Designing a minibinder for a Triticinae NTF2 domain-containing protein

How can a small helical protein grip a surface that mixes oily side chains, charged groups and exposed backbone? Burying hydrocarbon pays only if the shapes match, and polar groups stripped of water need new partners. Our target, an NTF2 domain-containing protein from Triticinae, poses this problem across helices, strands and loops.

Target sequence: MAKQAGNSVGGVLPHPHVIGNAFAQHYYKILNESPEDVHKFYHDDSILGRKPNSDGKLTSITTMRDIKKHFVSTYLKGCSMQIDNVDSQPSHEGGVLVLVSGSFTVPDAMNRRFTQSFFLAPQKGGYFVLNDVLRYIPVEPETPPVKVPEPPLIDYFWV

Starting binder, 65 residues: RYRELSDRELVEEILGSMSPEARAAMEAYIRRRAIEGGQDPDDWEVQLDILLRALFMGEFPLPLQ

Here is the predicted structure of the unmutated complex.
Amino acid sequence: MAKQAGNSVGGVLPHPHVIGNAFAQHYYKILNESPEDVHKFYHDDSILGRKPNSDGKLTSITTMRDIKKHFVSTYLKGCSMQIDNVDSQPSHEGGVLVLVSGSFTVPDAMNRRFTQSFFLAPQKGGYFVLNDVLRYIPVEPETPPVKVPEPPLIDYFWV
Amino acid sequence: RYRELSDRELVEEILGSMSPEARAAMEAYIRRRAIEGGQDPDDWEVQLDILLRALFMGEFPLPLQ
């Protein structure tokens, strides 16, 4: 691919699709192997959308202190990750929108599908995560017309 | 459908997207950090880890000026 002087946002930054793929690979590796470092992806003004409350609205977590506390408190050692899809778009002011779908497998039984959206904002020499929205996706069978199985109310990754 | 690039391929793709000046600075940083950490600076896995920490975790002391 031809180089483009001055094309990368923030001076030294690669093209958006390269950014999205590299970010996703690295983010989930750090989450799995070095959860004490995950907060370093973020800034104080970053906002994480996590466990929905009873009206379905995601709970927001912000500031580095609370983001670090979140990852320390929710880490499950030995979880494995499978990334199924990573989609990236260039976005506002040189940011990169990243959509990830995949699954977490918790040791001893739980597999949960997830989707996670990130907005990567440029900073000196790279990017940080300004927005991060995670939802687990319930798997419901194609209907028999009866029912609506109650989704599981407990998700270990929300706590 | 989703495929991860090899460590070498990803390093080369990321560095190849940079201007020559930015690439040289990043390569020098990668080599210095690998040596400081007692790691092989020619190992693609080492280079990739340092590169991605620099890009996404605020670990690159930049000569952006």
């Amino acid at each position: 691919m031809a180089k483009q002087a001055g094309n990368s946002v923030g001076g030294v930054l690669p093209h958006p699709h390269v950014i999205g793929n590299a970010f996703a690979q690295h983010y989930y590796k750090i989450l799995n192997e070095s959860p004490e470092d995950v907060h370093k992806f973020y800034h104080d003004d970053s906002i994480l959308g996590r466990k929905p409350n009873s009206d379905g609205k995601l709970t927001s977590i912000t500031t580095m202190r609370d983001i670090k506390k979140h990852f320390v408190s929710t880490y499950l050692k030995g979880c494995s990750m499978q990334i199924d899809n990573v989609d990236s778009q260039p976005s506002h002011e040189g940011g990169v929108l990243v959509l990830v779908s995949g699954s977490f497998t918790v040791p001893d039984a739980m597999n949960r599908r997830f989707t996670q959206s990130f907005f990567l904002a440029p900073q000196k020499g790279g990017y940080f995560v300004l927005n991060d929205v995670l939802r687990y996706i319930p798997v419901e069978p194609e209907t028999p017309p009866v029912k609506v199985p109650e989704p599981p109310l407990i998700d270990y990754f929300w706590v | 459908r989703y495929r991860e690039l090899s460590d070498r391929e990803l390093v080369e793709e990321i560095l190849g997207s940079m201007s020559p000046e930015a690439r040289a600075a990043m390569e020098a940083y990668i080599r210095r950090r690998a040596i400081e950490g007692g790691q092989d600076p020619d190992d693609w896995e080492v280079q990739l880890d340092i590169l991605l920490r620099a890009l996404f975790m605020g670990e690159f002391p930049l000569p952006l000026q």

All structures and binding effects here come from computation, not experiment. Each design is compared with the parent, the best binder so far, and its changes carry forward only if it replaces that parent. Residues belong to the binder unless marked as the target's.

1. Problem: What does Leu48→Met/Leu55→Gly do in helix 3? Solution: The modelled interaction gets weaker. Position 48 loses a glancing contact with target Gln25, while Gly55 keeps the backbone hydrogen bond to target Tyr127. Glycine may loosen the helix, though neither change is tested alone.

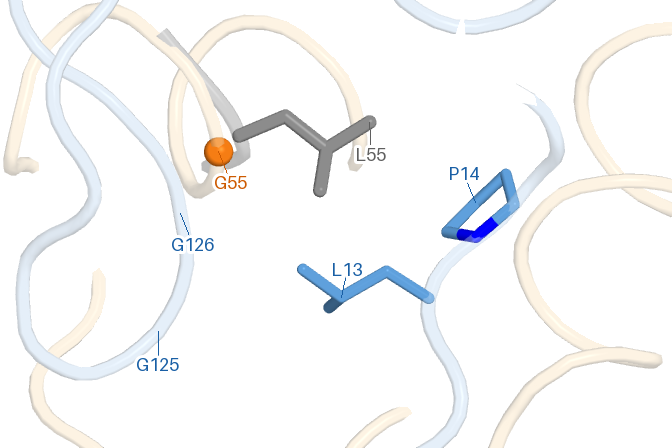
Leu55→Gly, old residue gray and new orange, with target Leu13, Pro14, Gly125 and Gly126 in blue. Throughout, dashed lines are the polar contacts of just the one model drawn; the description keeps to bonds found in a majority of the models.

2. Problem: How does Ile14→Val/Ser17→Gln fare in helix 1? Solution: It is predicted to be tolerated, without gain. The smaller valine only grazes target Pro14, while glutamine reaches beyond that proline to target Val18 and hydrogen-bonds to the target's His15 backbone. Loss and gain may cancel.

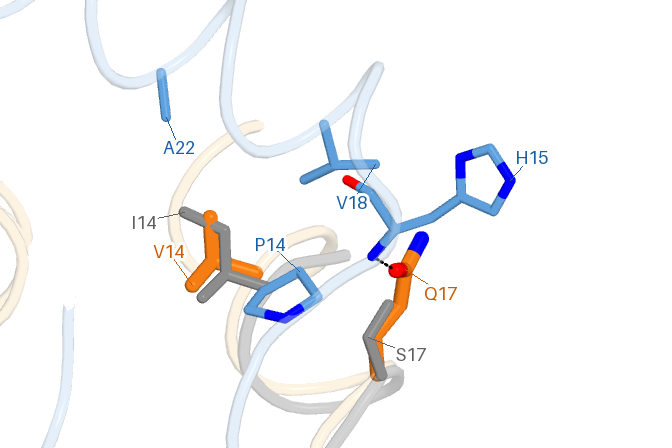
Ile14→Val/Ser17→Gln with target Pro14, His15, Val18 and Ala22.

3. Problem: What about Leu48→Ile/Phe56→Asn in helix 3? Solution: This design is far less likely to bind, by the model, and has no reliable placement. The parent's Phe56 nestles among target Ile19, Ala22, Phe23, Phe41 and Tyr127, a hydrophobic pocket that probably suits a small polar amide poorly.

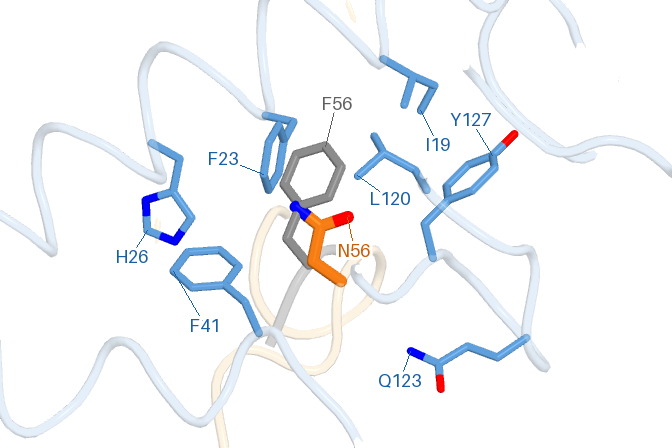
Phe56→Asn with target Ile19, Phe23, Phe41 and Tyr127.

4. Problem: What follows from the loop changes Met18→Asp/Met57→Thr? Solution: They are computed to be highly unfavorable. The binder shifts, and position 18 leaves target Val12. Met57 lies against target His26, Ile30, Asp37, Lys40 and Phe41, whereas threonine merely brushes target Lys40 and Gln123, probably lacking the reach to fill that space.

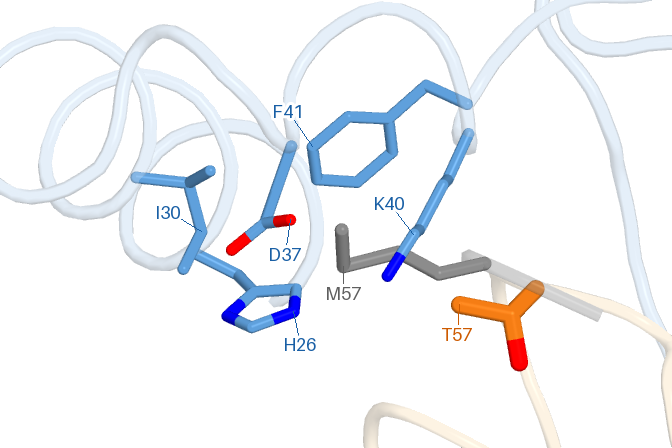
Met57→Thr with target His26, Ile30, Asp37, Lys40 and Phe41.

5. Problem: And Glu13→Met/Met18→Asp, in helix 1 and the following loop? Solution: The modelled interaction gets much weaker. Position 13 loses target Val18, and the binder docks differently, with Asp18 hydrogen-bonding to target His17. A new bond need not compensate for a lost arrangement.

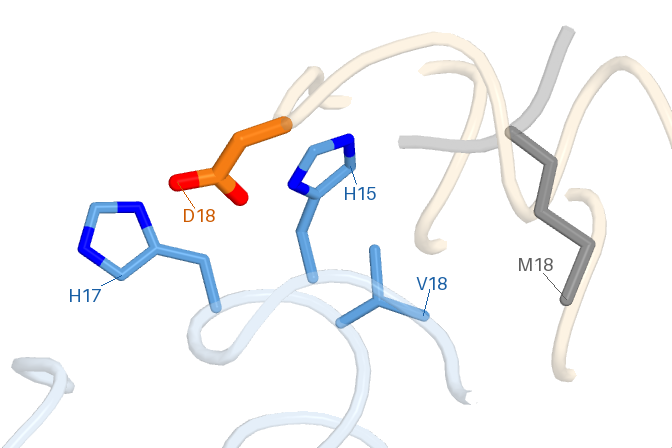
Met18→Asp with target His15, His17 and Val18, the parent overlaid on the new pose.

6. Problem: What happens with Tyr2→Ile/Phe56→Met? Solution: The pair is predicted to be severely damaging, leaving the docking uncertain. In the parent, Tyr2 rests on the target strand at Ile83, Asp84 and Val86, and Phe56 fills the pocket. Both replacements are oily, so ring shape may matter at either site or both.

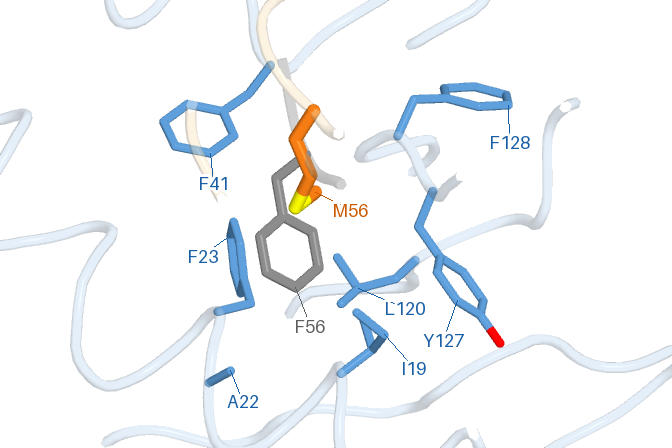
Phe56→Met with target Ile19, Phe23, Phe41 and Tyr127.

7. Problem: How does Ser19→Ala/Ala22→Ile fare around the start of helix 2? Solution: It is computed to be about neutral. Position 19 has no lasting contact before or after, and position 22 gives up only a faint touch on target Val12.

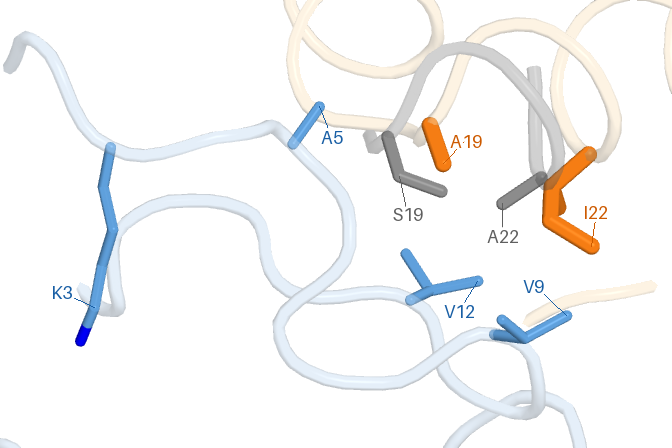
Ser19→Ala/Ala22→Ile with target Lys3, Ala5, Val9 and Val12.

8. Problem: What does Glu13→Ile/Arg23→Asp do in helices 1 and 2? Solution: By the model, binding becomes far less likely, and no dependable complex emerges. The parent's Glu13 leans on target Val18, while Arg23 has no regular target partner. Altered charge or helix stability could be responsible; the contacts cannot say.

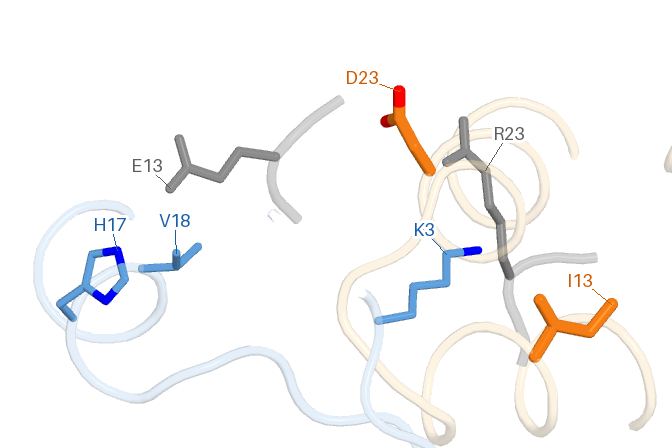
Glu13→Ile/Arg23→Asp overlaid on the parent's pose, with target Lys3, His17 and Val18.

9. Problem: What about Met18→Glu/Arg23→Thr? Solution: The modelled interaction is essentially as strong as before. Position 18 trades target Val12 for a hydrogen bond to the target's Met1 backbone, Ser17 gains target Leu13, and position 23 stays unengaged. Methionine therefore seems dispensable at 18.

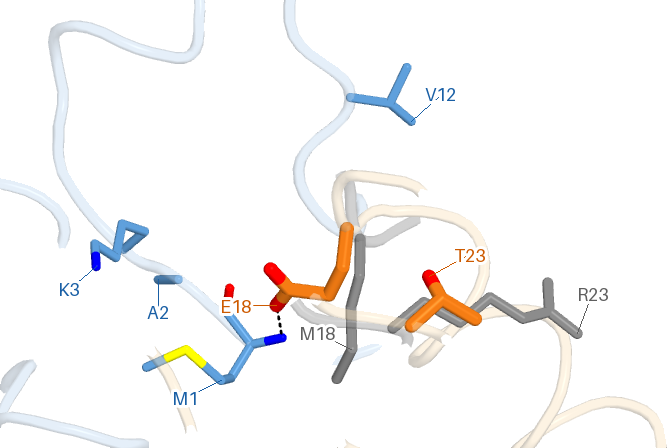
Met18→Glu/Arg23→Thr with target Met1, Ala2, Lys3 and Val12.

10. Problem: What comes of Ala54→Asn/Phe56→His in helix 3? Solution: The result is computed to be very unfavorable, with no trustworthy placement. The parent's Ala54 only skims target Gly125, so suspicion falls mainly on putting a polar ring in the oily pocket.

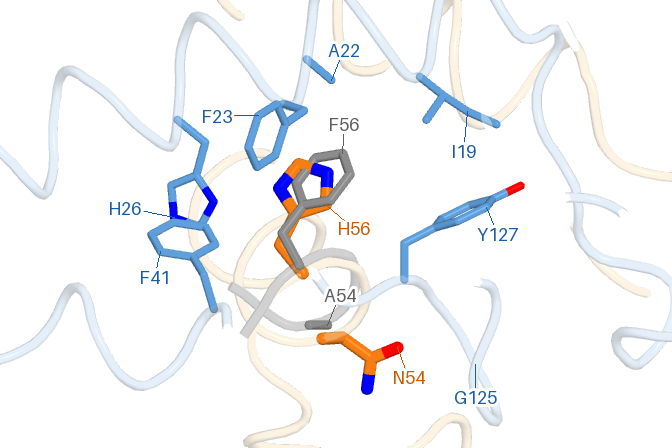
Ala54→Asn/Phe56→His with target Phe23, Phe41, Gly125 and Tyr127.

11. Problem: How does Arg23→Asp/Phe56→Ile compare? Solution: It is predicted to be very damaging. Isoleucine retains target Ile19, Phe23 and Phe41 but misses target Ala22 and Tyr127, and Met57 loses target His26. An underfilled pocket is plausible, though Asp23, still off the interface, may also contribute.

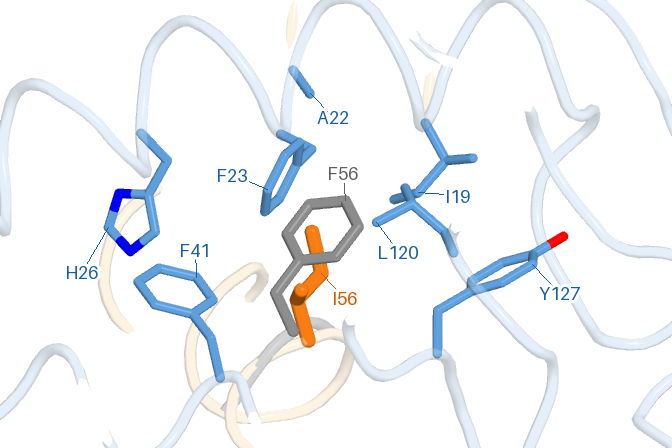
Phe56→Ile with target Ile19, Ala22, Phe23, Phe41 and Tyr127.

12. Problem: And Ile14→Glu/Phe56→Leu? Solution: The model makes this design much less likely to bind and cannot place it with confidence. A charge replaces the hydrocarbon against target Pro14, and the pocket loses its aromatic occupant. Either could be costly.

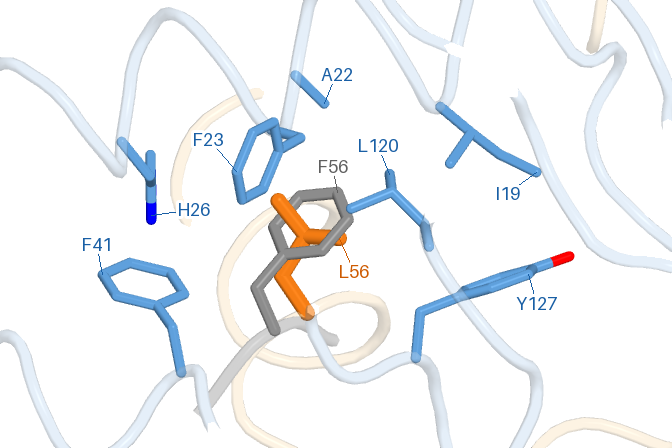
Phe56→Leu with target Ile19, Phe23, Phe41 and Tyr127.

13. Problem: What does Arg53→Val/Leu62→Gly do in helix 3 and the tail? Solution: Both changes together are predicted to be tolerated, with no advantage. Arg53's salt bridge to target Asp37 disappears, as do Leu62's contacts with target Lys124 and Gly125. These may be worth little, or new helix 1 contacts with target His15, Val18 and Ala22 may compensate.

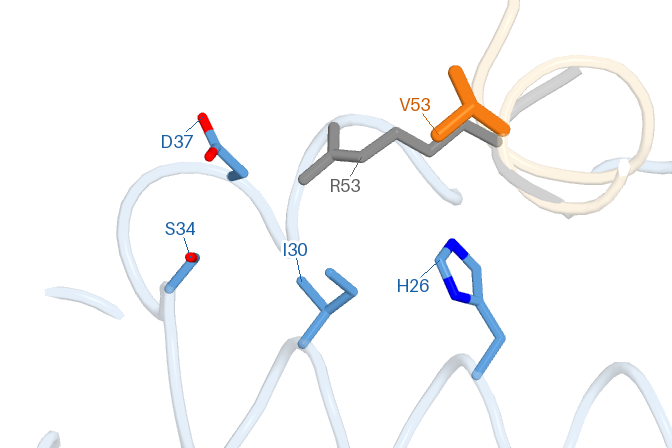
Arg53→Val with target His26, Ile30, Ser34 and Asp37.

14. Problem: What happens with Phe56→His/Leu62→Ile? Solution: The modelled interaction weakens sharply. Histidine hydrogen-bonds to target His26 but gives up target Ile19 and Tyr127, and Ile62 disengages. Since design 13 tolerates losing Leu62, reduced hydrophobic burial at 56 is the likelier cause.

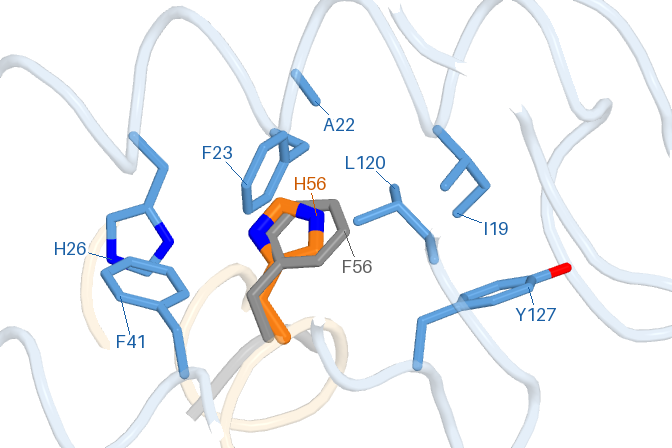
Phe56→His with target Ile19, Phe23, His26 and Tyr127.

15. Problem: How does Ser17→Gln/Ala22→Tyr fare? Solution: It is predicted to be advantageous and becomes the parent. Gln17 keeps target Pro14 and adds a hydrogen bond to the target's His15 backbone, while Tyr22 settles against target Val12, which alanine scarcely reaches. Gln17 brings no net gain in design 2, so the tyrosine, or keeping Ile14, may matter.

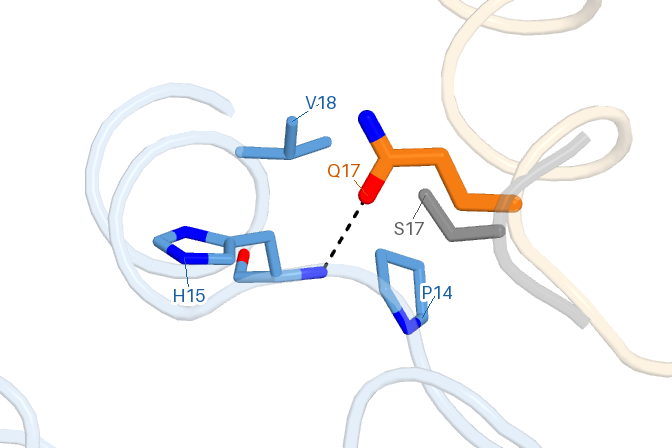
Ser17→Gln with target Pro14, His15 and Val18.

16. Problem: What follows from Tyr22→Trp/Leu55→Trp? Solution: This is computed to be strongly unfavorable. Trp55 keeps the backbone bond and adds contact with target Gly126 and Tyr127, but position 22 moves from target Val12 to target Gly125, and Ile14 loses target Pro14. Two bulky rings may crowd their neighbors out of position.

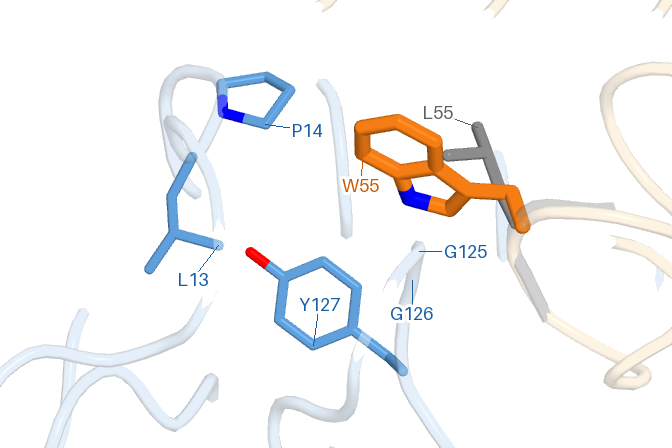
Leu55→Trp with target Pro14, Gly125, Gly126 and Tyr127.

17. Problem: What about Tyr2→Trp/Leu62→Pro, near the binder's two ends? Solution: The modelled interaction gets stronger, and both changes carry forward. Trp2 keeps target Ile83 and Val86, trades target Asn85 for target Asn21, Ala24 and Gln25, and hydrogen-bonds to the target's Ile83 backbone. Arg3 also bonds to target Gln25. Position 62 now lacks stable contact with either residue, so the larger ring probably supplies the gain.

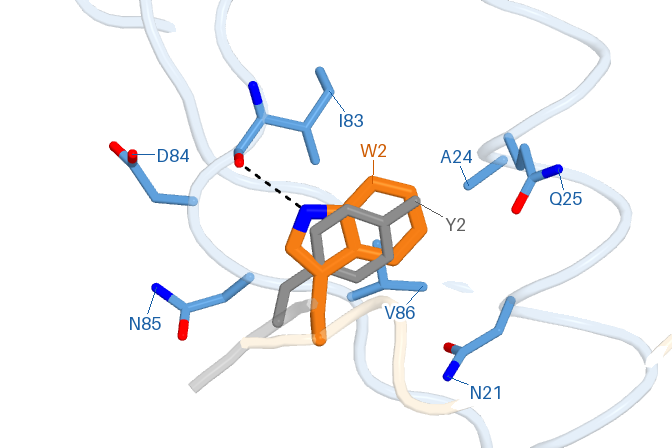
Tyr2→Trp with target Asn21, Ala24, Gln25, Ile83 and Val86.

18. Problem: What does Arg1→Ser/Phe60→Trp do in the terminal loops? Solution: This design is more likely to bind, by the model, and becomes the parent. Position 1 stays unengaged, Trp60 gains only a light touch on target Lys124, and Tyr22 loses target Gly10. These contacts do not explain the improvement.

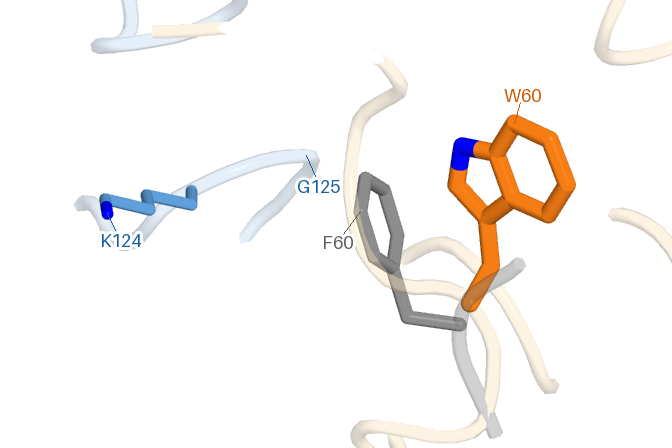
Phe60→Trp with target Lys124 and Gly125.

19. Problem: What comes of the loop changes Ser19→Ala/Leu64→Glu? Solution: They are computed to make little difference, so the parent stays. Position 19 loses an apparently minor contact with target Gly10, and position 64 holds no target residue before or after.

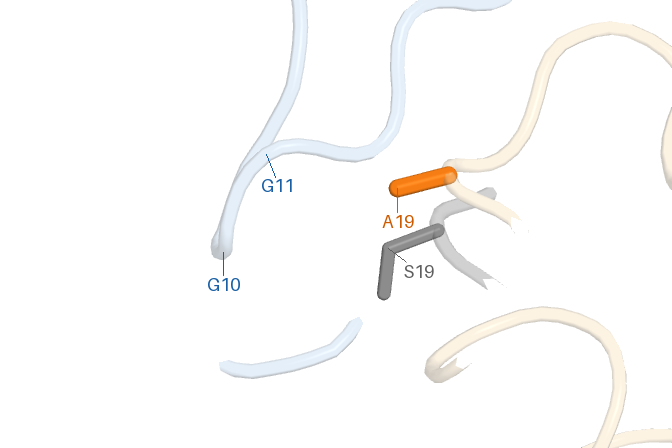
Ser19→Ala with target Gly10 and Gly11.

Design 18 is the best overall and, by the model, far more likely to bind than the start. It carries Arg1→Ser/Tyr2→Trp/Ser17→Gln/Ala22→Tyr/Phe60→Trp/Leu62→Pro.

Final sequence: SWRELSDRELVEEILGQMSPEYRAAMEAYIRRRAIEGGQDPDDWEVQLDILLRALFMGEWPPPLQ

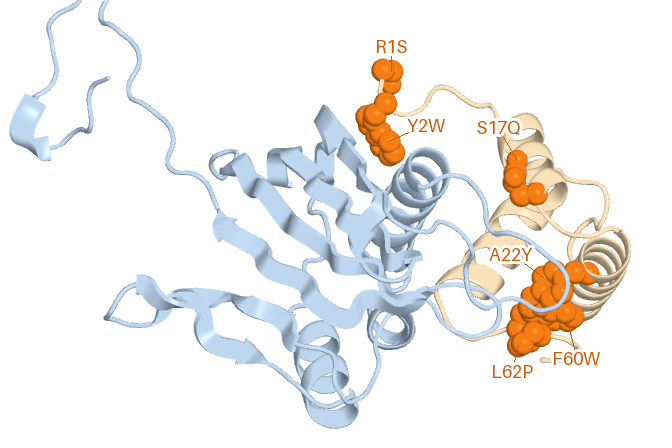
The final complex, target pale blue and binder pale orange, with side chains that differ from the start as orange spheres.

So what does this target want? The predictions favor a hydrophobic center: phenylalanine at 56 among target Ile19, Phe23, Phe41 and Tyr127, a long methionine at 57, and leucine at 55, whose backbone bonds to target Tyr127. Around it, they favor tryptophan at 2, bridging a target helix and strand, and Glu13, Ile14 and Gln17 along the target stretch from Val12 to Val18, accompanied by tyrosine at 22. The Arg53 salt bridge and positions 19, 62 and 64 appear more negotiable.

The predictions argue against polar or aliphatic replacements for Phe56, a short side chain at 57, glycine or tryptophan at 55, hydrophobic replacements for Glu13, and aspartate at 18 or 23. Because every change comes paired with another, each preference is an inference, with phenylalanine at 56 the best supported.